The starting design is an antibody Fv directed at competence protein ComFB from Gammaproteobacteria. All structures and binding effects described here are computed predictions rather than measurements.

Target sequence: MDFTSIHNYYEHLVIDYLQTDVIPRVNNKSGVEDRSTDFFLDVACYALSKLPSRYMRHEIDMAFYMEQDERIQMVSVVKKTVDEAVEFITENFNKDERYE

Starting design: VH: EVQLVESGGGLVQPGGSLRLSCAASGFTIKLLNMNWVRQAPGKGLEWVGEIKGELLSSTTHYAESVKGRFTISRDDSKNSLYLQMNSLKTEDTAVYYCARGIKGANPEFPSEYSVEPWGQGTTVTVSS VL: DIVMTQTPLSLSVTPGQPASISCKSSQSLLNILGLTVLNWVLQKPGQSPQRLIYEVSYRDSGVPDRFSGSGSGTDFTLKISRVEAEDVGVYYCMQSLKGRTFGQGTKLEIK

Here is the predicted structure of the unmutated complex.
Amino acid sequence: MDFTSIHNYYEHLVIDYLQTDVIPRVNNKSGVEDRSTDFFLDVACYALSKLPSRYMRHEIDMAFYMEQDERIQMVSVVKKTVDEAVEFITENFNKDERYE
Amino acid sequence: EVQLVESGGGLVQPGGSLRLSCAASGFTIKLLNMNWVRQAPGKGLEWVGEIKGELLSSTTHYAESVKGRFTISRDDSKNSLYLQMNSLKTEDTAVYYCARGIKGANPEFPSEYSVEPWGQGTTVTVSS
Amino acid sequence: DIVMTQTPLSLSVTPGQPASISCKSSQSLLNILGLTVLNWVLQKPGQSPQRLIYEVSYRDSGVPDRFSGSGSGTDFTLKISRVEAEDVGVYYCMQSLKGRTFGQGTKLEIK
């Protein structure tokens, strides 16, 4: 049994949003030290713990089985949840030196 | 300002080796996907390969034409991307570009980071 | 491997007139997120390439709105509503679903 063929759509959305917006927005600032990999992993874990699950077996099958309105709503929820996670982890970063 | 600068190109004989470097400034490459693309004289663009960001375990993927001969790596302390080219062929003669692999903003995720910078390239000539 | 096929390979256009470039992929470009990862890249004479359009129809920052992309399935089109002298160069479609594969390029010239 190969579970590597099972995908959580929310996990993929979180990773996509982190790479396309969050990391460039949080990092890549002049005179500001970048956040570590552990910071963004904690953001992802926090966000995913508050998101529901939407499983599928094959990435192409997602496009066939998911309506556009559902996808738009999921993207919106992911954006909000990840942005809240960034704020939460940032506050805990100020109290916890392990993120350095 | 976001910049990428390739270096390390030169003249090399078939069967030789060469290492290209790509220095990034204005952003950190550690967590981002990075690509190598080449352009033979008078020809179109050809993708060489990619290295994924650290969140994706820095896995690498290569075009079939270079698989087994080329290796992409990253040195985070120098914020630099490398292309190790072995067993070079005359067909590898090209200008080599590095490029940041951030896709543009999704319309649901608007971003100021939609510009994908490319360097000026470094020229590799493989001839006997 | 995903093959990208462009037509025409060369295009000569009178300034102020529209231009249209077609691109076909050998397979669907839908990724796990349900996004079609088809891009358009321009290389102006003597310059490095620059991306114009991503995800079929979204313009990169600073790209004029006279550039528009469209398409579905495996058929895609880049349109320039009114060609200007600064638009000369070679246009490539590029898939980014699995690695990156470029079309052959379309050379746009001013007539």
């Amino acid at each position: 049994m190969d579970f590597t063929s099972i995908h959580n759509y929310y996990e993929h959305l979180v990773i996509d949003y982190l790479q396309t917006d969050v990391i460039p927005r949080v990092n890549n600032k002049s005179g500001v030290e970048d956040r570590s990999t552990d910071f963004f992993l904690d953001v992802a874990c926090y966000a995913l713990s508050k998101l529901p699950s939407r499983y599928m077996r094959h990435e192409i099958d997602m496009a066939f089985y998911m309506e556009q309105d559902e996808r738009i709503q999921m993207v919106s929820v992911v954006k909000k949840t990840v942005d809240e996670a960034v704020e939460f982890i940032t506050e805990n970063f100020n109290k916890d030196e392990r993120y350095e | 300002e976001v910049q990428l600068v390739e270096s390390g190109g030169g003249l090399v004989q078939p069967g030789g080796s060469l290492r290209l470097s790509c220095a990034a400034s204005g952003f950190t490459i550690k967590l981002l996907n990075m690509n190598w693309v080449r352009q033979a004289p008078g020809k179109g663009l050809e993708w060489v390969g990619e290295i994924k960001g650290e969140l994706l375990s820095s896995t690498t993927h290569y075009a079939e034409s270079v698989k087994g001969r080329f290796t992409i790596s990253r040195d985070d302390s120098k914020n630099s991307l490398y292309l190790q080219m072995n067993s070079l062929k005359t067909e590898d003669t090209a200008v080599y570009y590095c490029a940041r692999g951030i896709k543009g903003a999704n319309p649901e995720f608007p971003s100021e980071y939609s510009v994908e910078p490319w360097g000026q390239g470094t020229t590799v000539t493989v001839s006997s | 491997d995903i093959v990208m096929t462009q037509t025409p390979l060369s295009l000569s256009v009178t300034p102020g007139q529209p231009a249209s470039i077609s691109c076909k992929s050998s397979q669907s470009l839908l990724n796990i997120l349900g996004l079609t990862v088809l891009n358009w890249v321009l290389q102006k004479p003597g310059q490095s390439p620059q991306r114009l359009i991503y995800e079929v129809s979204y313009r990169d920052s600073g790209v004029p709105d006279r550039f528009s992309g469209s398409g579905s399935g495996t058929d895609f089109t880049l349109k320039i509503s009114r060609v200007e002298a600064e638009d000369v160069g070679v246009y490539y479609c590029m898939q980014s679903l699995k690695g990156r594969t470029f079309g052959q390029g379309t050379k746009l010239e001013i007539k």

Binder residues carry the prefix H: (heavy chain) or L: (light chain), and target residues have none. Numbering is sequential along each chain.

The Fv sits mainly on the target's helical stretch from Y9 to R25. In CDR-H3, H:K103 forms a salt bridge with D16, H:F109 lies against Y17 and V75, and H:Y113 meets P24. On one side, H:L31 of CDR-H1 contacts I23, T37 and F40, while in CDR-H2, H:E54 hydrogen-bonds to T37 and H:L55 rests on F40 and L41. On the other, L:I32 and L:L33 of CDR-L1 cover the area around H12.

## Variant 1

H:E54L + H:F109I + L:L30M underperforms the starting design in silico and cannot be placed reliably on the target. Leucine cannot make the side-chain hydrogen bond of H:E54 to T37, and isoleucine lacks the ring that H:F109 lays against Y17 and V75. L:L30 has no consistent contact to lose. Either heavy-chain change could be responsible, but their effects are not separated.

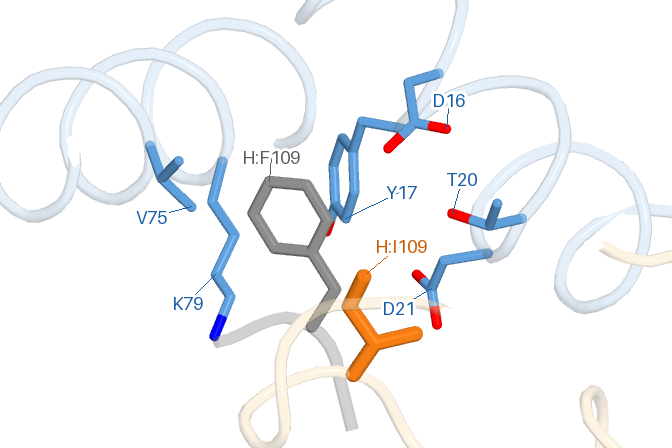
H:F109I overlaid on the earlier pose near Y17, T20 and V75, with the old side chain gray, the new one orange and target residues blue. These views use one predicted model apiece and draw its polar contacts as dashes; the text counts only contacts that most of the models share.

## Variant 2

H:A105G performs about like the baseline and is not kept. The CDR-H3 alanine has no steady partner, and glycine only grazes D16 and T20. Neighboring H:N106 gains contact with V75, without evident benefit.

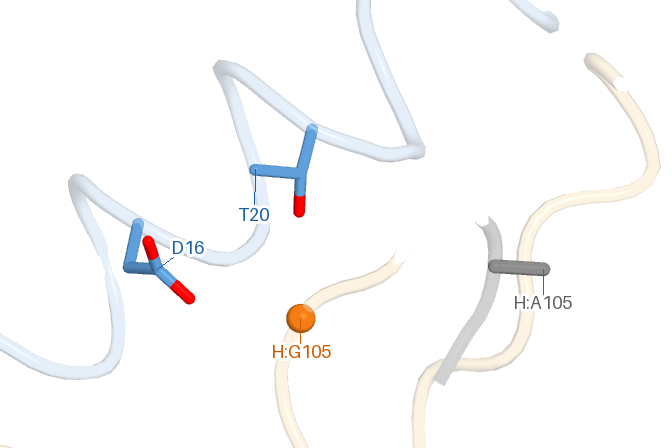
H:A105G beside D16 and T20, with the old binder overlaid on the new pose.

## Variant 3

With L:N31H, the design underperforms in silico. This CDR-L1 asparagine lies at the edge of the interface, just reaching E59, yet the histidine variant has no dependable pose. The larger ring may disturb the loop, though so faint a contact does not explain the result.

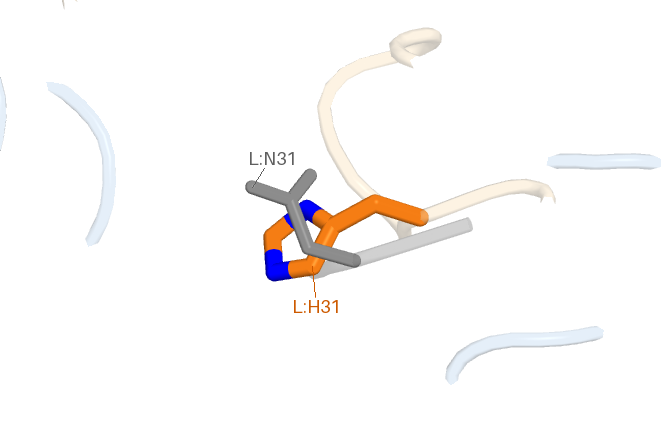
L:N31H, with no target residue close enough to be drawn.

## Variant 4

L:N31D outperforms the starting design in silico and becomes the baseline. Aspartate keeps the size of asparagine and the same marginal contact with E59. A negative charge near a glutamate would not ordinarily help, so the contacts leave this gain unexplained.

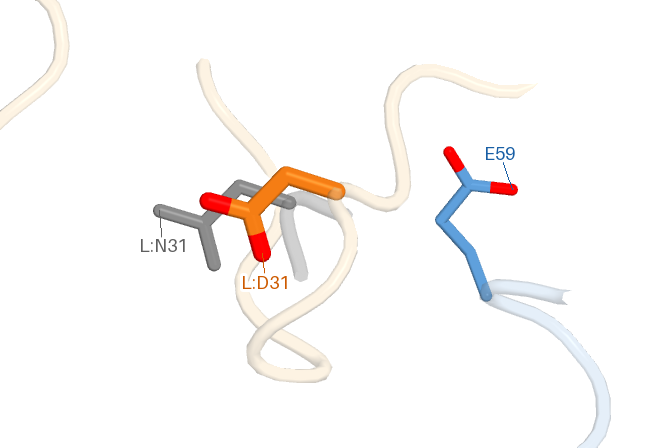
L:N31D next to E59.

## Variant 5

H:I102L + H:A105G + H:N106V outperforms the baseline in silico by a wide margin, and all three CDR-H3 mutations are carried forward. In the baseline, H:N106 touches and hydrogen-bonds to D16, whereas valine lies against V75, a nonpolar match. H:L102, like the isoleucine before it, has no regular target contact, and H:G105 brushes D16 where alanine brushes T20. Elsewhere, H:L32 gains packing with I23 and P24, and H:L55 with T37.

A hydrophobic valine beside a flexible glycine may let the Fv settle more closely. No single mutation can take the credit, and H:A105G alone is neutral in the starting design.

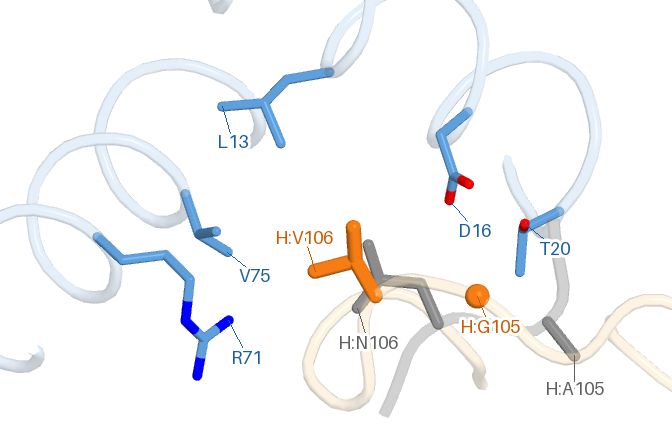
H:N106V and H:A105G with L13, D16, T20, R71 and V75.

## Variant 6

H:S111D underperforms severely in silico. The CDR-H3 serine hydrogen-bonds to D21, whereas aspartate only skims T20. H:E112 now sits close to the like-charged D21, and packing is lost between H:V106 and V75, H:L32 and P24, and H:L55 and T37. New contacts from H:N33 to Q19 and H:P110 to D21 do not compensate. The likely cause is the exchange of a hydrogen-bond donor for a negative charge beside an acidic target residue.

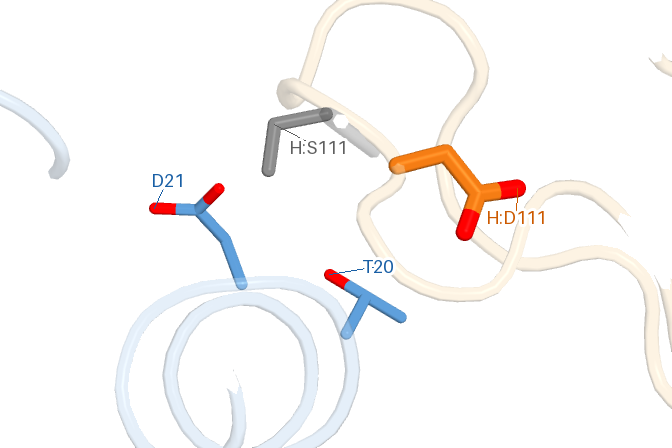
H:S111D near T20 and D21.

## Variant 7

The H:P110Y variant outperforms the baseline in silico and replaces it. Both proline and tyrosine rest on T20 from CDR-H3, so the contact changes lie elsewhere. Q19 gains a hydrogen bond from H:N33 and packing from H:K103, while losing a backbone hydrogen bond with H:L31. The contacts of H:L32 with P24 and H:F109 with K79 also lapse. Releasing the backbone constraint of proline may allow a better overall fit.

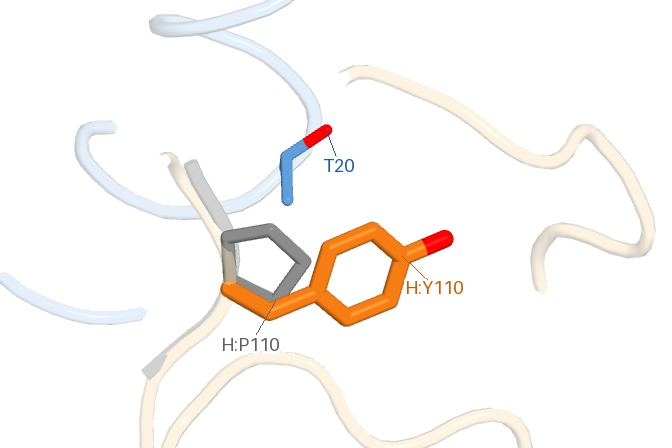
H:P110Y against T20.

## Variant 8

H:Y110V leaves performance essentially unchanged, and tyrosine stays. Valine still packs against T20, although H:K103 loses touch with Q19. The aromatic ring thus seems dispensable, which supports the idea that the preceding gain comes from removing proline.

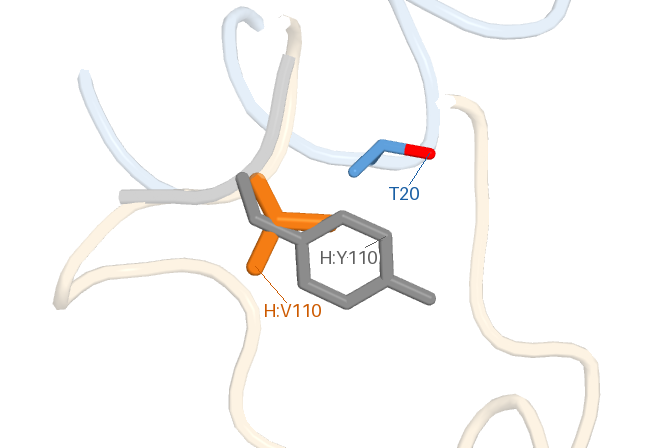
H:Y110V against T20.

## Variant 9

L:L30N is on a par with the baseline and is not adopted. Leucine and asparagine both make only glancing contact with E59, suggesting that polarity matters little at this peripheral CDR-L1 position.

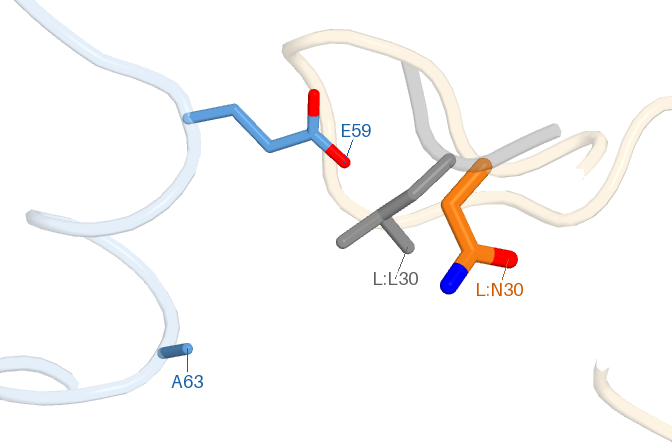
L:L30N near E59 and A63.

## Variant 10

The combination H:L31Y + H:L55F + L:D31N underperforms in silico. H:Y31 keeps the leucine's contacts with I23 and T37, adding S36 and a backbone hydrogen bond to Q19. H:F55 stays on F40 and L41 but trades T37 for L18, and L:N31 remains at the fringe of E59.

Around them, H:T28 gains packing with D34 and H:L56 with Q19, while packing is lost between H:L32 and Q19, H:E54 and T37, and H:S114 and T20. The bulkier rings may displace their neighbors from the surface, although neither is tested alone.

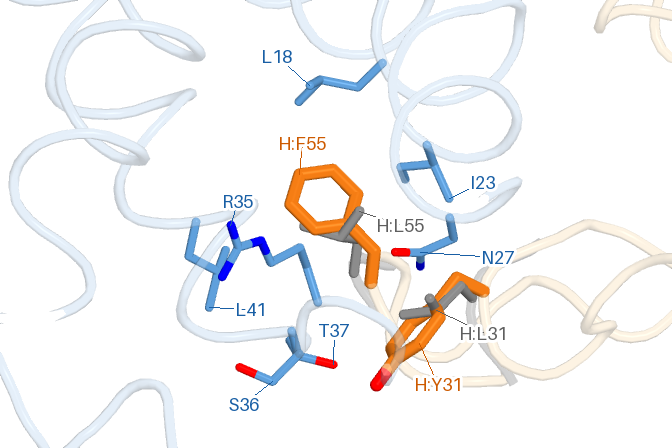
H:L31Y and H:L55F with L18, I23, S36, T37 and L41.

## Variant 11

H:Y113F makes no appreciable difference, so the baseline stands. Either ring at this CDR-H3 position covers P24, R25 and N28, and H:F109 regains contact with K79. The tyrosine hydroxyl appears to contribute little.

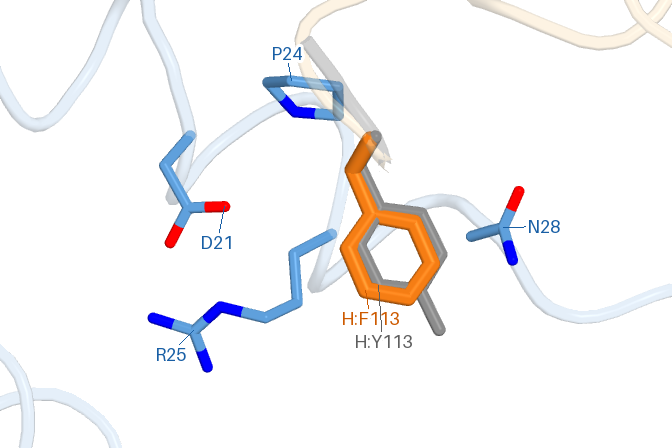
H:Y113F beside D21, P24, R25 and N28.

## Variant 12

H:K103N + H:G105A + H:Y110V roughly matches the baseline and is not carried forward. H:K103 forms a salt bridge with D16, lies along Q19 and hydrogen-bonds to T20, and asparagine keeps none of this. H:A105 lightly touches T20 as well as D16, and H:V110 barely reaches T20, on which tyrosine rests.

The contacts alone would suggest a loss. The lysine's polar bonds may only just repay the cost of shedding water, or the accompanying mutations may mask its removal.

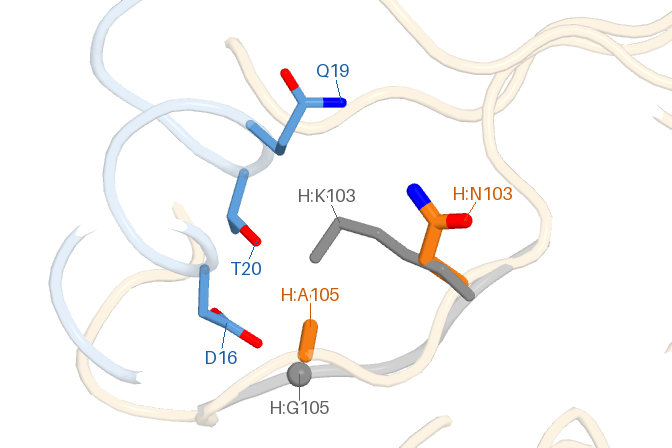
H:K103N and H:G105A with D16, Q19 and T20.

## Variant 13

With H:L31K, the design greatly underperforms in silico. The CDR-H1 leucine sits against I23 and T37, and the lysine variant yields no trustworthy binding geometry. Placing a charge on this largely nonpolar patch probably carries a steep desolvation cost.

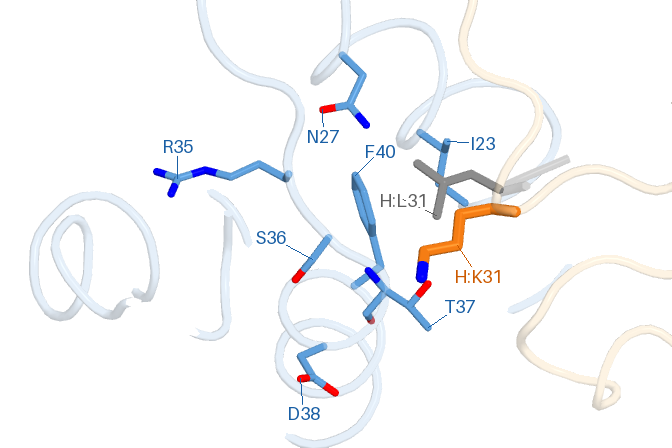
H:L31K overlaid on the earlier pose near I23, T37 and F40.

## Variant 14

The reversion L:D31N comes out about level with the baseline, which keeps its aspartate. Both residues barely reach E59, and H:F109 picks up K79. The earlier advantage of aspartate is not evident here, so it may depend on the rest of the design. This result also points to the heavy-chain mutations as the likelier problem in variant 10.

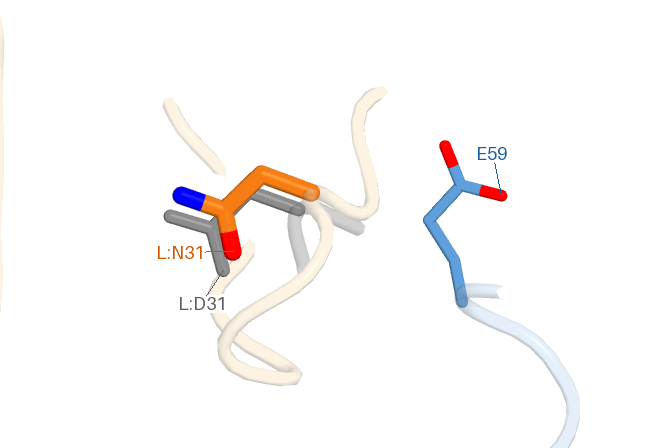
L:D31N next to E59.

## Variant 15

H:L32R + H:S114G + L:D31I underperforms by a large margin in silico, with no convincing pose. Arginine puts a long, charged side chain where H:L32 of CDR-H1 fits against Q19 and I23. Glycine removes the side chain of H:S114, a CDR-H3 residue that touches T20 and hydrogen-bonds to its backbone. Isoleucine replaces an aspartate that only grazes E59. Charge near I23 is a plausible cause, as with H:L31K, but any of the three mutations could contribute.

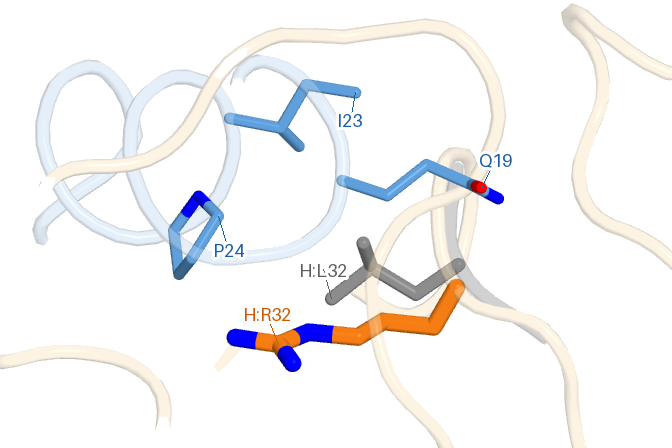
H:L32R overlaid on the earlier pose near Q19, I23 and P24.

## Final design and target preferences

The best design is variant 7, which carries L:N31D + H:I102L + H:A105G + H:N106V + H:P110Y. It far outperforms the starting design in silico, and its interface is predicted with confidence.

Final design: VH: EVQLVESGGGLVQPGGSLRLSCAASGFTIKLLNMNWVRQAPGKGLEWVGEIKGELLSSTTHYAESVKGRFTISRDDSKNSLYLQMNSLKTEDTAVYYCARGLKGGVPEFYSEYSVEPWGQGTTVTVSS VL: DIVMTQTPLSLSVTPGQPASISCKSSQSLLDILGLTVLNWVLQKPGQSPQRLIYEVSYRDSGVPDRFSGSGSGTDFTLKISRVEAEDVGVYYCMQSLKGRTFGQGTKLEIK

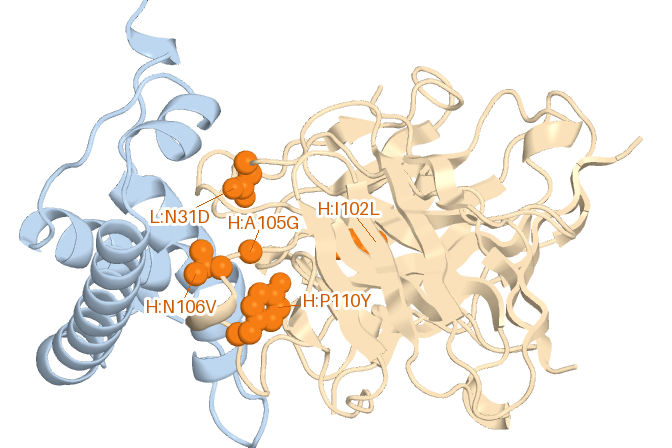
The final complex, with the target pale blue, the binder pale orange and side chains that differ from the start as orange spheres.

The predictions favor nonpolar side chains of moderate size over I23, T37, F40 and L41, supplied by H:L31, H:L32 and H:L55. In CDR-H3, they favor H:V106 against V75, together with H:G105 and H:L102, and a small hydrogen-bond donor, H:S111, facing D21. Tyrosine or valine serves at H:110, and either tyrosine or phenylalanine at H:113.

The modelled interface also rests on H:F109, which spans L13, D16, Y17, T20, V75 and V78, on hydrogen bonds from H:E54 and H:S114, and on L:I32 and L:L33 around H12, although none of these is tested individually. The H:K103 salt bridge appears replaceable in the one combination tried.

The predictions disfavor lysine at H:31, aspartate at H:111 and histidine at L:31. With less certainty, they also argue against arginine at H:32, enlarging H:L31 and H:L55 together, and giving up both H:E54 and H:F109.